Biochemist: The target is a bacterial protein annotated as an excinuclease ABC, C subunit domain protein. Its sequence is: METSESRGPCSLYILYSEEADRYYAGISRDPYRRLAFHNSMERGFTSRYRPWKLLYVKEYPSRIEAQRAEKKVKSWKSRKMTEKVIKGELSV

The starting design is an 87-residue minibinder: QSEVDRKIKFVELHLQWLEEDPEEGVQAFLDAAEAFEPRNAAAAAEIRRYLRALREGGAEGFRRFLEERRQYLLERRRELERRRAQQ

Predicted structure:
């Protein structure tokens, strides 16, 4: 028996906007579809941040594990720590 | 016209996403709305309308709002096509 909450792997992803010089971390079961959504959202919402680039993806076995990694990354509130994750110098 | 066509495609893809995985489709919008600053006051107002539809009717309310926007865009496209035919 399965539920919609636990359907398969989920990934931590990190986006970068050159125009805003800004990172964004999130989780998704489909990070490439999420990237396309962010880049195609109507101009009135986020057009000044496009294009977003996907710089990091790590797949976890479940949403809960991806959420723990996301919370860890966001808790640092640090560009340098985020950049270390992207470079593979810091594991999450 | 090509701009209206792109908007229609975006709305239709988002509706498809909501049908396939409602939680992911809603969360994608919520993440974007929270993380990304609106460009101007009109954009902020539009985001509030989407958020209101979600709060009042959940994923189904949000889907219905997107469907209404789809219908509006389709009528807009028809109007533009009529104007071009008359020129």
């Amino acid at each position: 028996m399965e539920t919609s909450e636990s359907r398969g792997p989920c990934s931590l992803y990190i986006l970068y906007s050159e125009e805003a010089d800004r990172y964004y971390a999130g989780i998704s079961r489909d990070p490439y579809r999420r990237l396309a959504f962010h880049n195609s959202m109507e101009r009135g919402f986020t057009s000044r941040y496009r294009p977003w680039k996907l710089l990091y993806v790590k797949e976890y076995p479940s949403r809960i594990e991806a959420q723990r990694a996301e919370k860890k990354v966001k808790s640092w509130k640090s560009r340098k720590m985020t950049e270390k994750v992207i470079k593979g110098e810091l594991s999450v | 016209q090509s701009e209206v066509d792109r908007k229609i495609k975006f709305v239709e893809l988002h509706l498809q996403w909501l049908e396939e995985d409602p939680e992911e489709g809603v969360q994608a919008f919520l993440d974007a709305a929270e993380a990304f600053e609106p460009r101007n006051a009109a954009a902020a107002a539009e985001i509030r309308r989407y958020l209101r539809a979600l709060r009042e009717g959940g994923a189904e309310g949000f889907r219905r709002f997107l469907e209404e926007r789809r219908q509006y865009l389709l009528e807009r496209r028809r109007e533009l096509e009529r104007r071009r035919a008359q020129q």

What is the site like?

Structural biologist: It is largely helical, with hydrophobic target residues such as Phe37, Met41 and Phe45 among many arginines. All the structures and binding outcomes here are computed, and none has been measured. Each design mutates the best one so far, the parent.

Biochemist: Does binding survive E3D, E23A and D31V intact?

Structural biologist: No, it is predicted to weaken greatly. In the parent, binder Glu3 and Asp31 form salt bridges with target Arg43 and Arg34, while binder Glu23 hardly participates. The mutant cannot be placed reliably, so blaming lost charge pairing is only an inference.

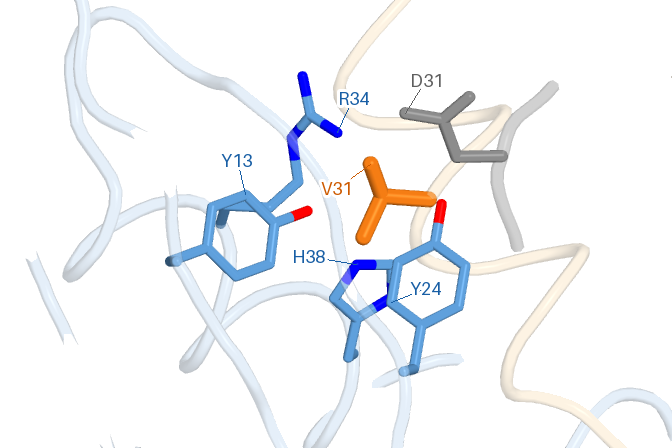
D31V laid onto the parent's pose near target Tyr24 and Arg34, with the old side chain gray, the new orange and target residues blue. Here and below, any dashes link polar atoms that lie close in one sampled model; some don't hold up in repeat predictions, and the text doesn't count them.

Biochemist: Do W17F, A28F and F36I weaken or strengthen the grip?

Structural biologist: They weaken the predicted grip sharply, leaving no trustworthy pose. Binder Trp17 and Ala28 originally lie against target Arg34 and Phe37, and binder Phe36 against target Tyr24 and Trp52. Phenylalanine may crowd the alanine's space, but its effect is not isolated.

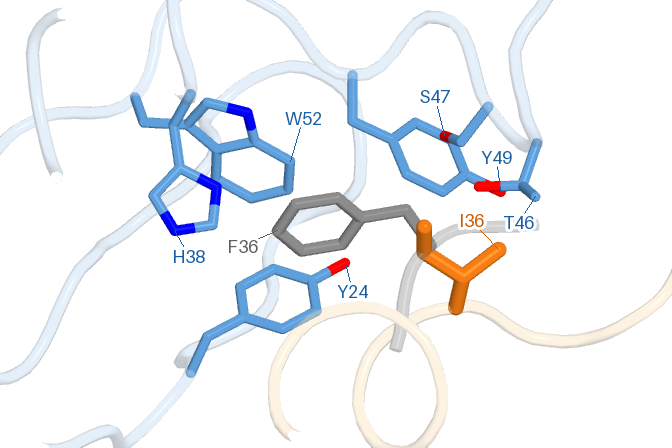
F36I beside target Tyr24, His38 and Trp52.

Biochemist: Relative to the parent, would H14S, E37L and I47W raise or lower binding?

Structural biologist: Raise it greatly, by prediction, so this becomes the parent. On binder helix 3, Trp47 reaches target Met41 as well as Phe45, which isoleucine already touched. Binder Ser14 keeps histidine's contact with target Phe37, and binder Leu37 has no steady partner. The pose shifts, bringing binder Arg6 and Lys7 against target Arg43 and Gly44, so the gain may reflect the overall fit.

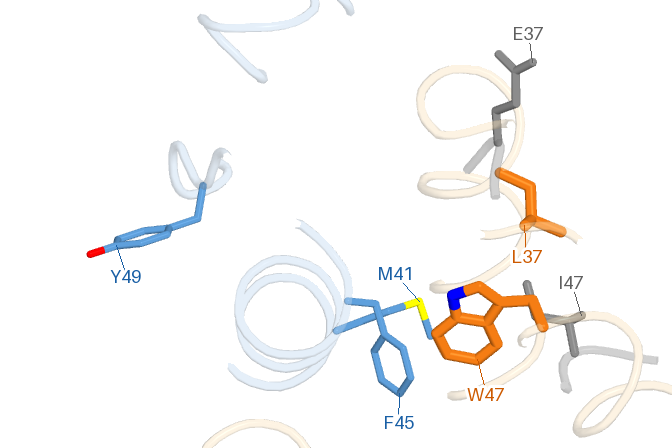
I47W and E37L with target Met41, Phe45 and Tyr49.

Biochemist: Does binding hold up under W17Y, A35G and L37E?

Structural biologist: No, it is expected to weaken. Binder Tyr17 loses tryptophan's packing on target Arg34, and binder Gly35 trades packing on target Tyr24 and Trp52 for a backbone hydrogen bond. Glycine may also loosen helix 2. New salt bridges from binder Glu37 to target Arg22 and Arg50 apparently cannot compensate.

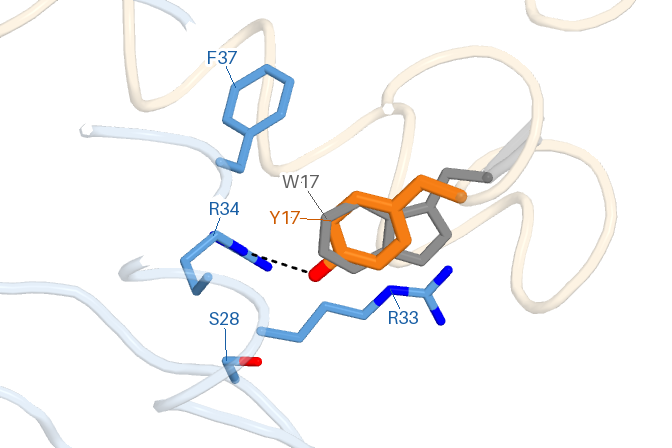
W17Y beside target Arg33, Arg34 and Phe37.

Biochemist: Do E20R, E24T and E46Q loosen or tighten the grip?

Structural biologist: They loosen it severely in the prediction, and no dependable pose emerges. The parent's Glu20 and Glu24 pair with target Arg33 and Arg34, and its Glu46 lies against target Phe45. Removing acids and adding arginine plausibly suits this positive surface poorly.

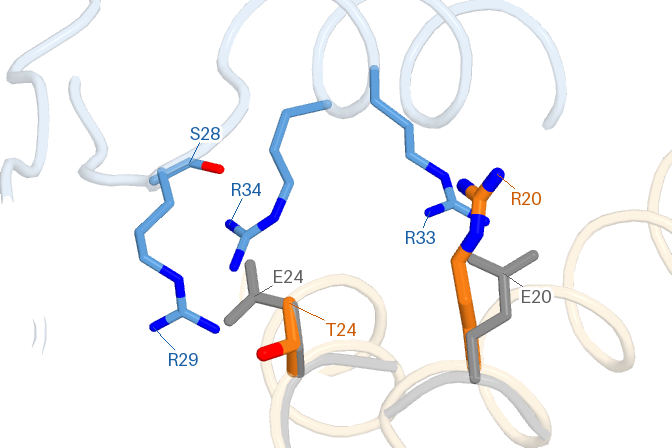
E24T and E20R laid onto the parent's pose near target Arg29, Arg33 and Arg34.

Biochemist: Would A35T and F36Y be expected to raise or lower binding?

Structural biologist: Lower it, with a large predicted loss. Binder Thr35 adds a hydrogen bond to target His38. Binder Tyr36 bonds to the backbone of target Phe45 but loses packing on target Glu42 and Thr46. The added hydroxyls may not repay the cost of leaving water.

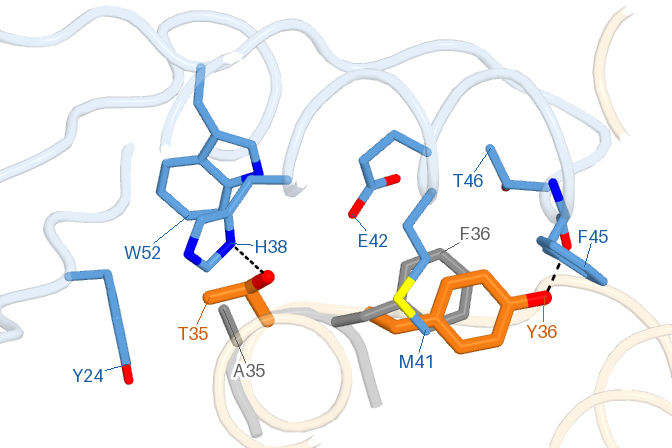
F36Y and A35T among target Tyr24, His38, Met41 and Phe45.

Biochemist: Does binding survive E24Q, A28S and Y50G?

Structural biologist: No, computed binding falls steeply, and the binder's placement is uncertain. The mutations neutralize an acid paired with target Arg34, put a hydroxyl where alanine meets target Phe37, and remove a ring from target Phe45's side. Any could matter.

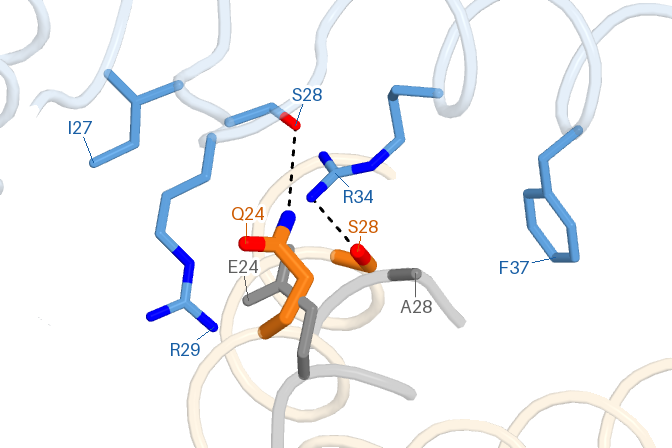
E24Q and A28S near target Ser28, Arg34 and Phe37.

Biochemist: Is the grip weaker or stronger with W17M, R39E and W47A?

Structural biologist: Much weaker, as modelled, and the pose moves. Replacing the binder's tryptophans loses their packing on target Arg34 and Met41. Binder Glu39 only grazes the target, where arginine paired with target Glu42 and rested on Trp52. Reduced packing is a plausible cause.

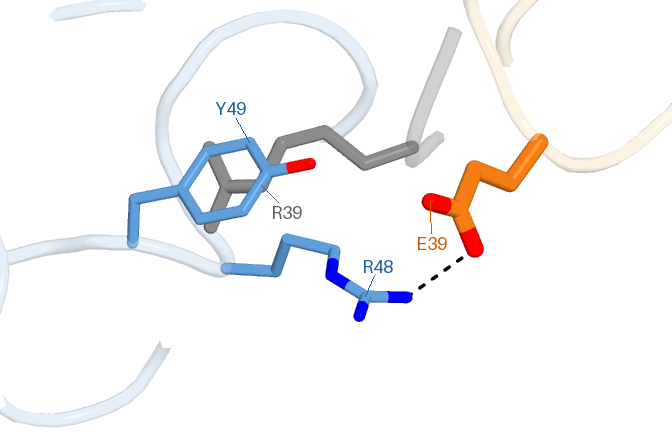
R39E near target Arg48 and Tyr49, with the old binder laid onto the new pose.

Biochemist: Against the parent, would D31Q, A35V and P38E raise or lower binding?

Structural biologist: Lower it, the prediction says. Binder Gln31 hydrogen-bonds to target Tyr13 and Arg34, but aspartate's salt bridge is gone, which may be the cost. Binder Val35 keeps alanine's partners and position 38 stays peripheral, while binder Glu34 loses hold of target Tyr24.

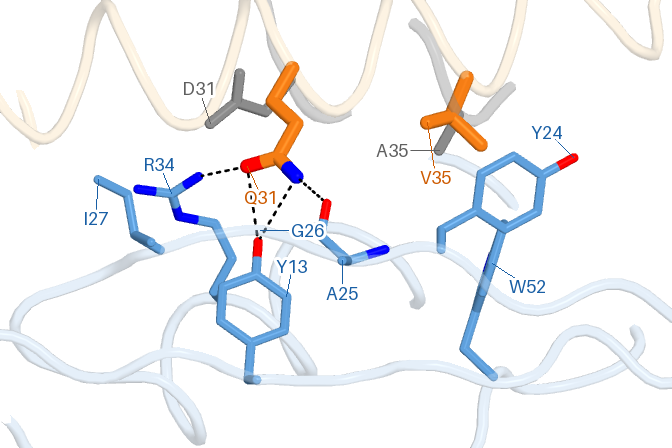
D31Q and A35V with target Tyr13, Tyr24, Arg34 and Trp52.

Biochemist: Does binding survive L13D, W17Y and R39D intact?

Structural biologist: Yes, and it is predicted to improve, making this the parent. On binder helix 1, Asp13 and Tyr17 stay against target Phe37 and add hydrogen bonds to target Ser40 and Arg34, respectively. Binder position 39 switches its salt bridge from target Glu42 to Arg22. W17Y also appeared in a losing design, so the credit belongs to the combination.

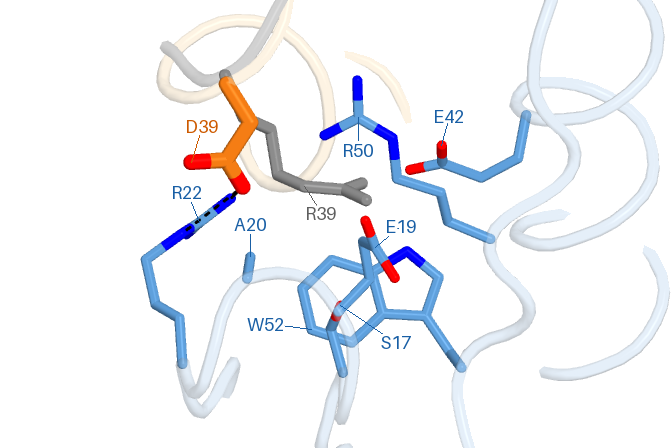
R39D among target Arg22, Glu42 and Trp52.

Biochemist: Do A32F, A35M and D39M weaken or strengthen the grip?

Structural biologist: They are predicted to weaken it greatly. Binder Phe32 and Met35 reach further across the target than the alanines, but binder Met39 forfeits the salt bridge to target Arg22, and binder Phe10 and Asp13 leave target Phe37. Bulk on helix 2 may displace helix 1.

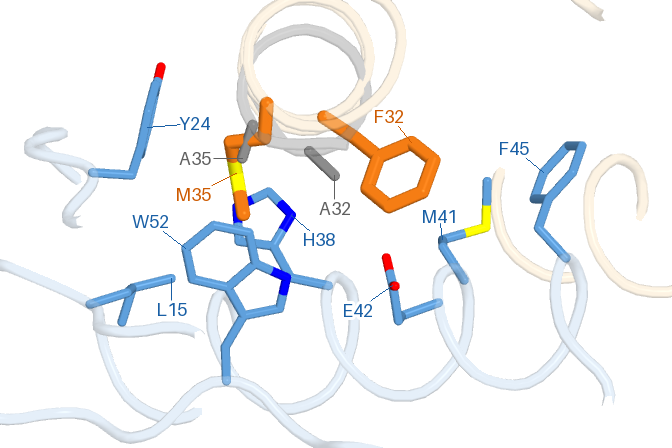
A32F and A35M beside target Tyr24, His38, Met41 and Phe45.

Biochemist: Would L37E and A43E raise or lower binding?

Structural biologist: Neither; expected binding is about the same, and the parent stays. Binder Glu37 gains a salt bridge to target Arg22, and binder Glu43 a hydrogen bond to target Thr46. Lost packing elsewhere, including binder Phe29 on target Met41, may offset them.

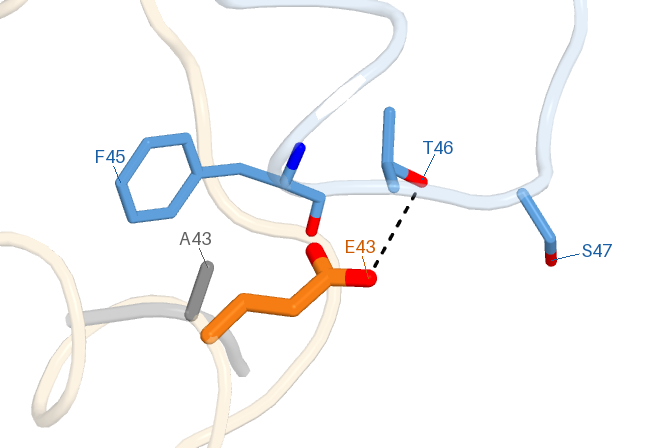
A43E near target Phe45, Thr46 and Ser47.

Biochemist: Does binding withstand A32L and A43L?

Structural biologist: No, it drops heavily in the prediction. The leucines keep the alanines' partners: target Phe37, His38 and Met41 for binder position 32, and target Phe45 for position 43. However, binder Asp13 loses target Phe37 and its bond to Ser40, again suggesting that bulk disturbs the neighbouring fit.

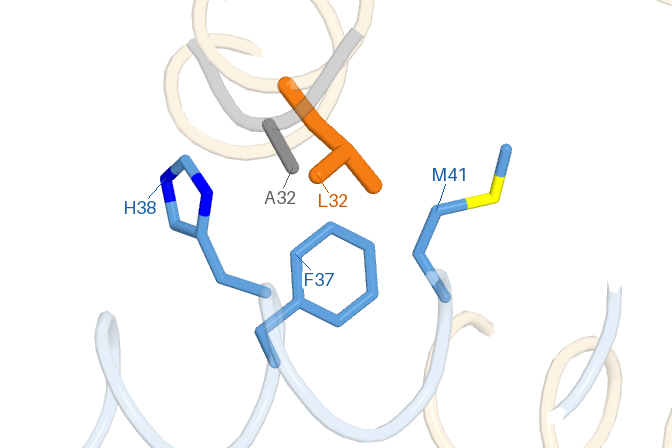
A32L against target Phe37, His38 and Met41.

Biochemist: Do F29V, A35M and N40R loosen or tighten the grip?

Structural biologist: The modelled grip is far looser. Binder Val29 largely loses phenylalanine's packing on target Phe37 and Met41, binder Met35 extends to target His38, and binder Arg40, replacing a peripheral asparagine, approaches target Arg48. Lost packing, crowding and repulsion could each contribute.

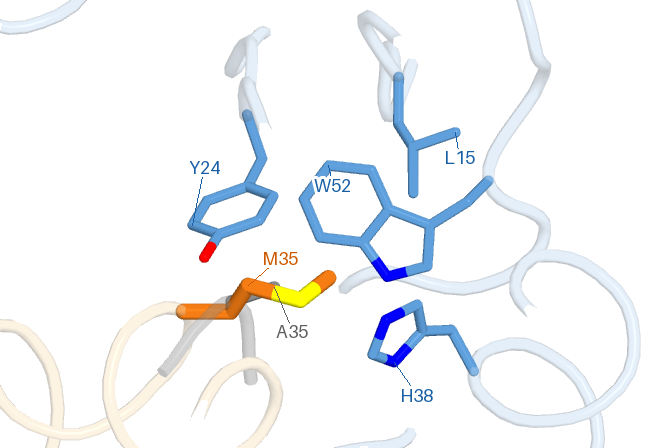
A35M among target Tyr24, His38 and Trp52.

Biochemist: Relative to the parent, would Y17G and E24Q raise or lower binding?

Structural biologist: Lower it drastically, by prediction, with no reliable pose. The parent's Tyr17 and Glu24 both engage target Arg34, through a hydrogen bond and a salt bridge. Losing the ring and the charge probably undermines that patch.

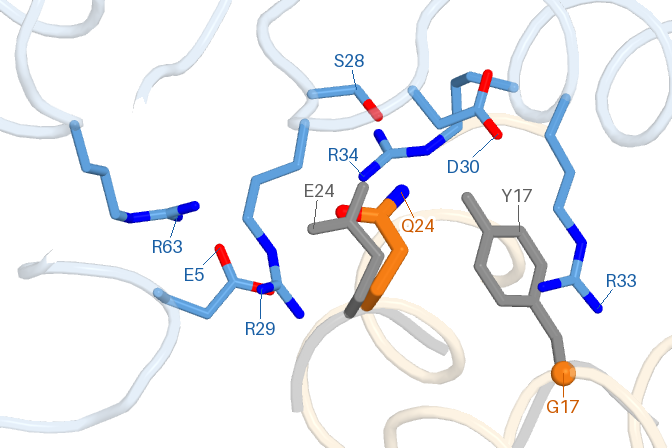
E24Q and Y17G laid onto the parent's pose near target Ser28, Arg33 and Arg34.

Biochemist: Does binding survive L37E and W47I intact?

Structural biologist: Yes, and predicted binding improves, so these returns to the starting residues carry forward. Binder Trp47 only brushes the target in this parent, whereas Ile47 packs against target Phe45. Unlike leucine, binder Glu37 rests on target Arg22 and makes a backbone hydrogen bond to target Arg50. L37E brought no net gain alongside A43E, which hints at a role for isoleucine without isolating it.

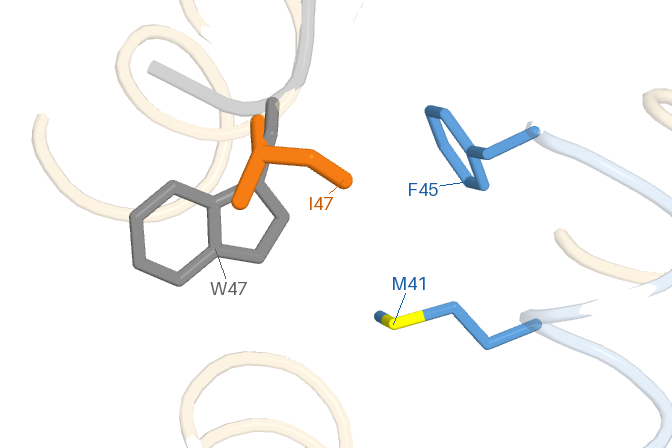
W47I beside target Met41 and Phe45.

Biochemist: Do D21E and A35L weaken or strengthen the grip?

Structural biologist: They weaken the computed grip. Binder Glu21 keeps the salt bridge to target Arg29 and adds Arg33, but it and binder Glu23 now sit near target Glu5. Binder Leu35 adds packing on target Trp52. Repulsion or crowding may outweigh the gains.

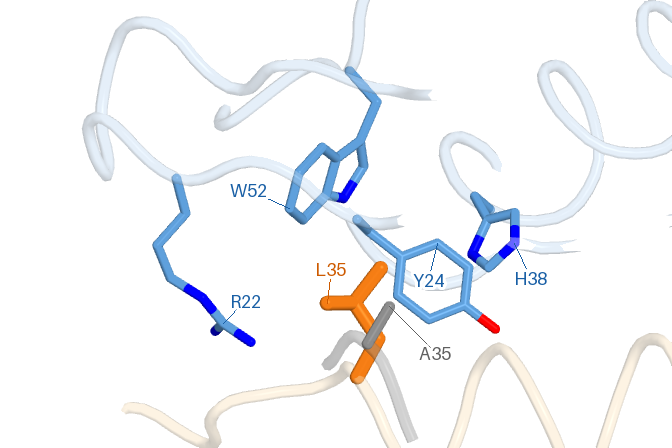
A35L near target Arg22, Tyr24 and Trp52.

Biochemist: Would F29M and E46D raise or lower binding?

Structural biologist: Neither; predicted binding is essentially unchanged, and the parent stays. Binder Met29 still meets target Met41, and binder Asp46 still meets target Phe45, consistent with both positions tolerating similar chemistry.

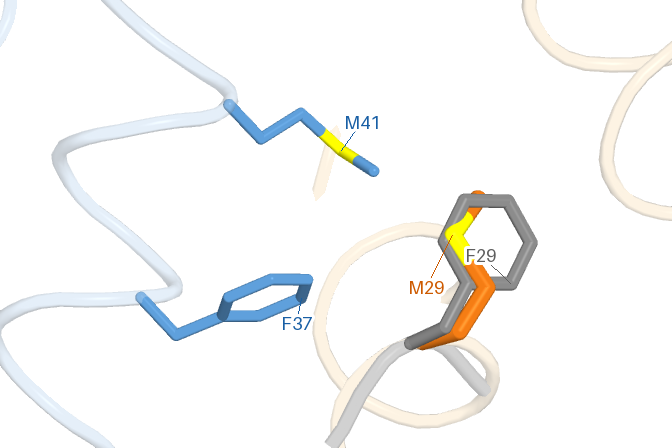
F29M beside target Phe37 and Met41.

Biochemist: Which design is best overall?

Structural biologist: The one carrying L13D, H14S, W17Y and R39D. It is predicted to bind far better than the start, with a confidently modelled interface: QSEVDRKIKFVEDSLQYLEEDPEEGVQAFLDAAEAFEPDNAAAAAEIRRYLRALREGGAEGFRRFLEERRQYLLERRRELERRRAQQ

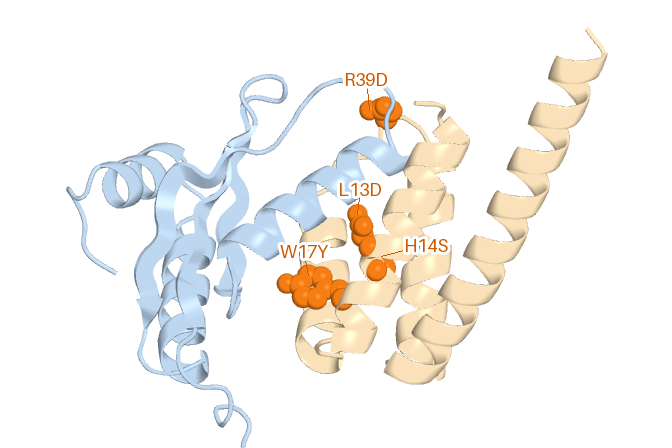
The final complex, with the target pale blue, the binder pale orange and side chains that differ from the start as orange spheres.

Biochemist: What does this target want from a binder?

Structural biologist: The predictions favor a hydrophobic centre edged with acids, though grouped mutations make each preference an inference. Binder Phe10, Phe29, Phe36, Ile47 and Tyr50 together cover target Phe37, Met41 and Phe45. Binder Asp13 and Tyr17 combine packing with hydrogen bonds, beside a small Ser14. Binder Glu20, Asp21, Glu24 and Asp31 meet the target's Arg29, Arg33 and Arg34, while binder Asp39 ends up paired with target Arg48 and Arg50.

On the binder, the predictions favor keeping alanine at 28, 32 and 35 and acids at 24 and 31, since every design replacing any of them fares worse. They argue against stripping aromatic side chains from 17 and 50, placing like charges together, or adding bulk where helix 2 lies close against the target.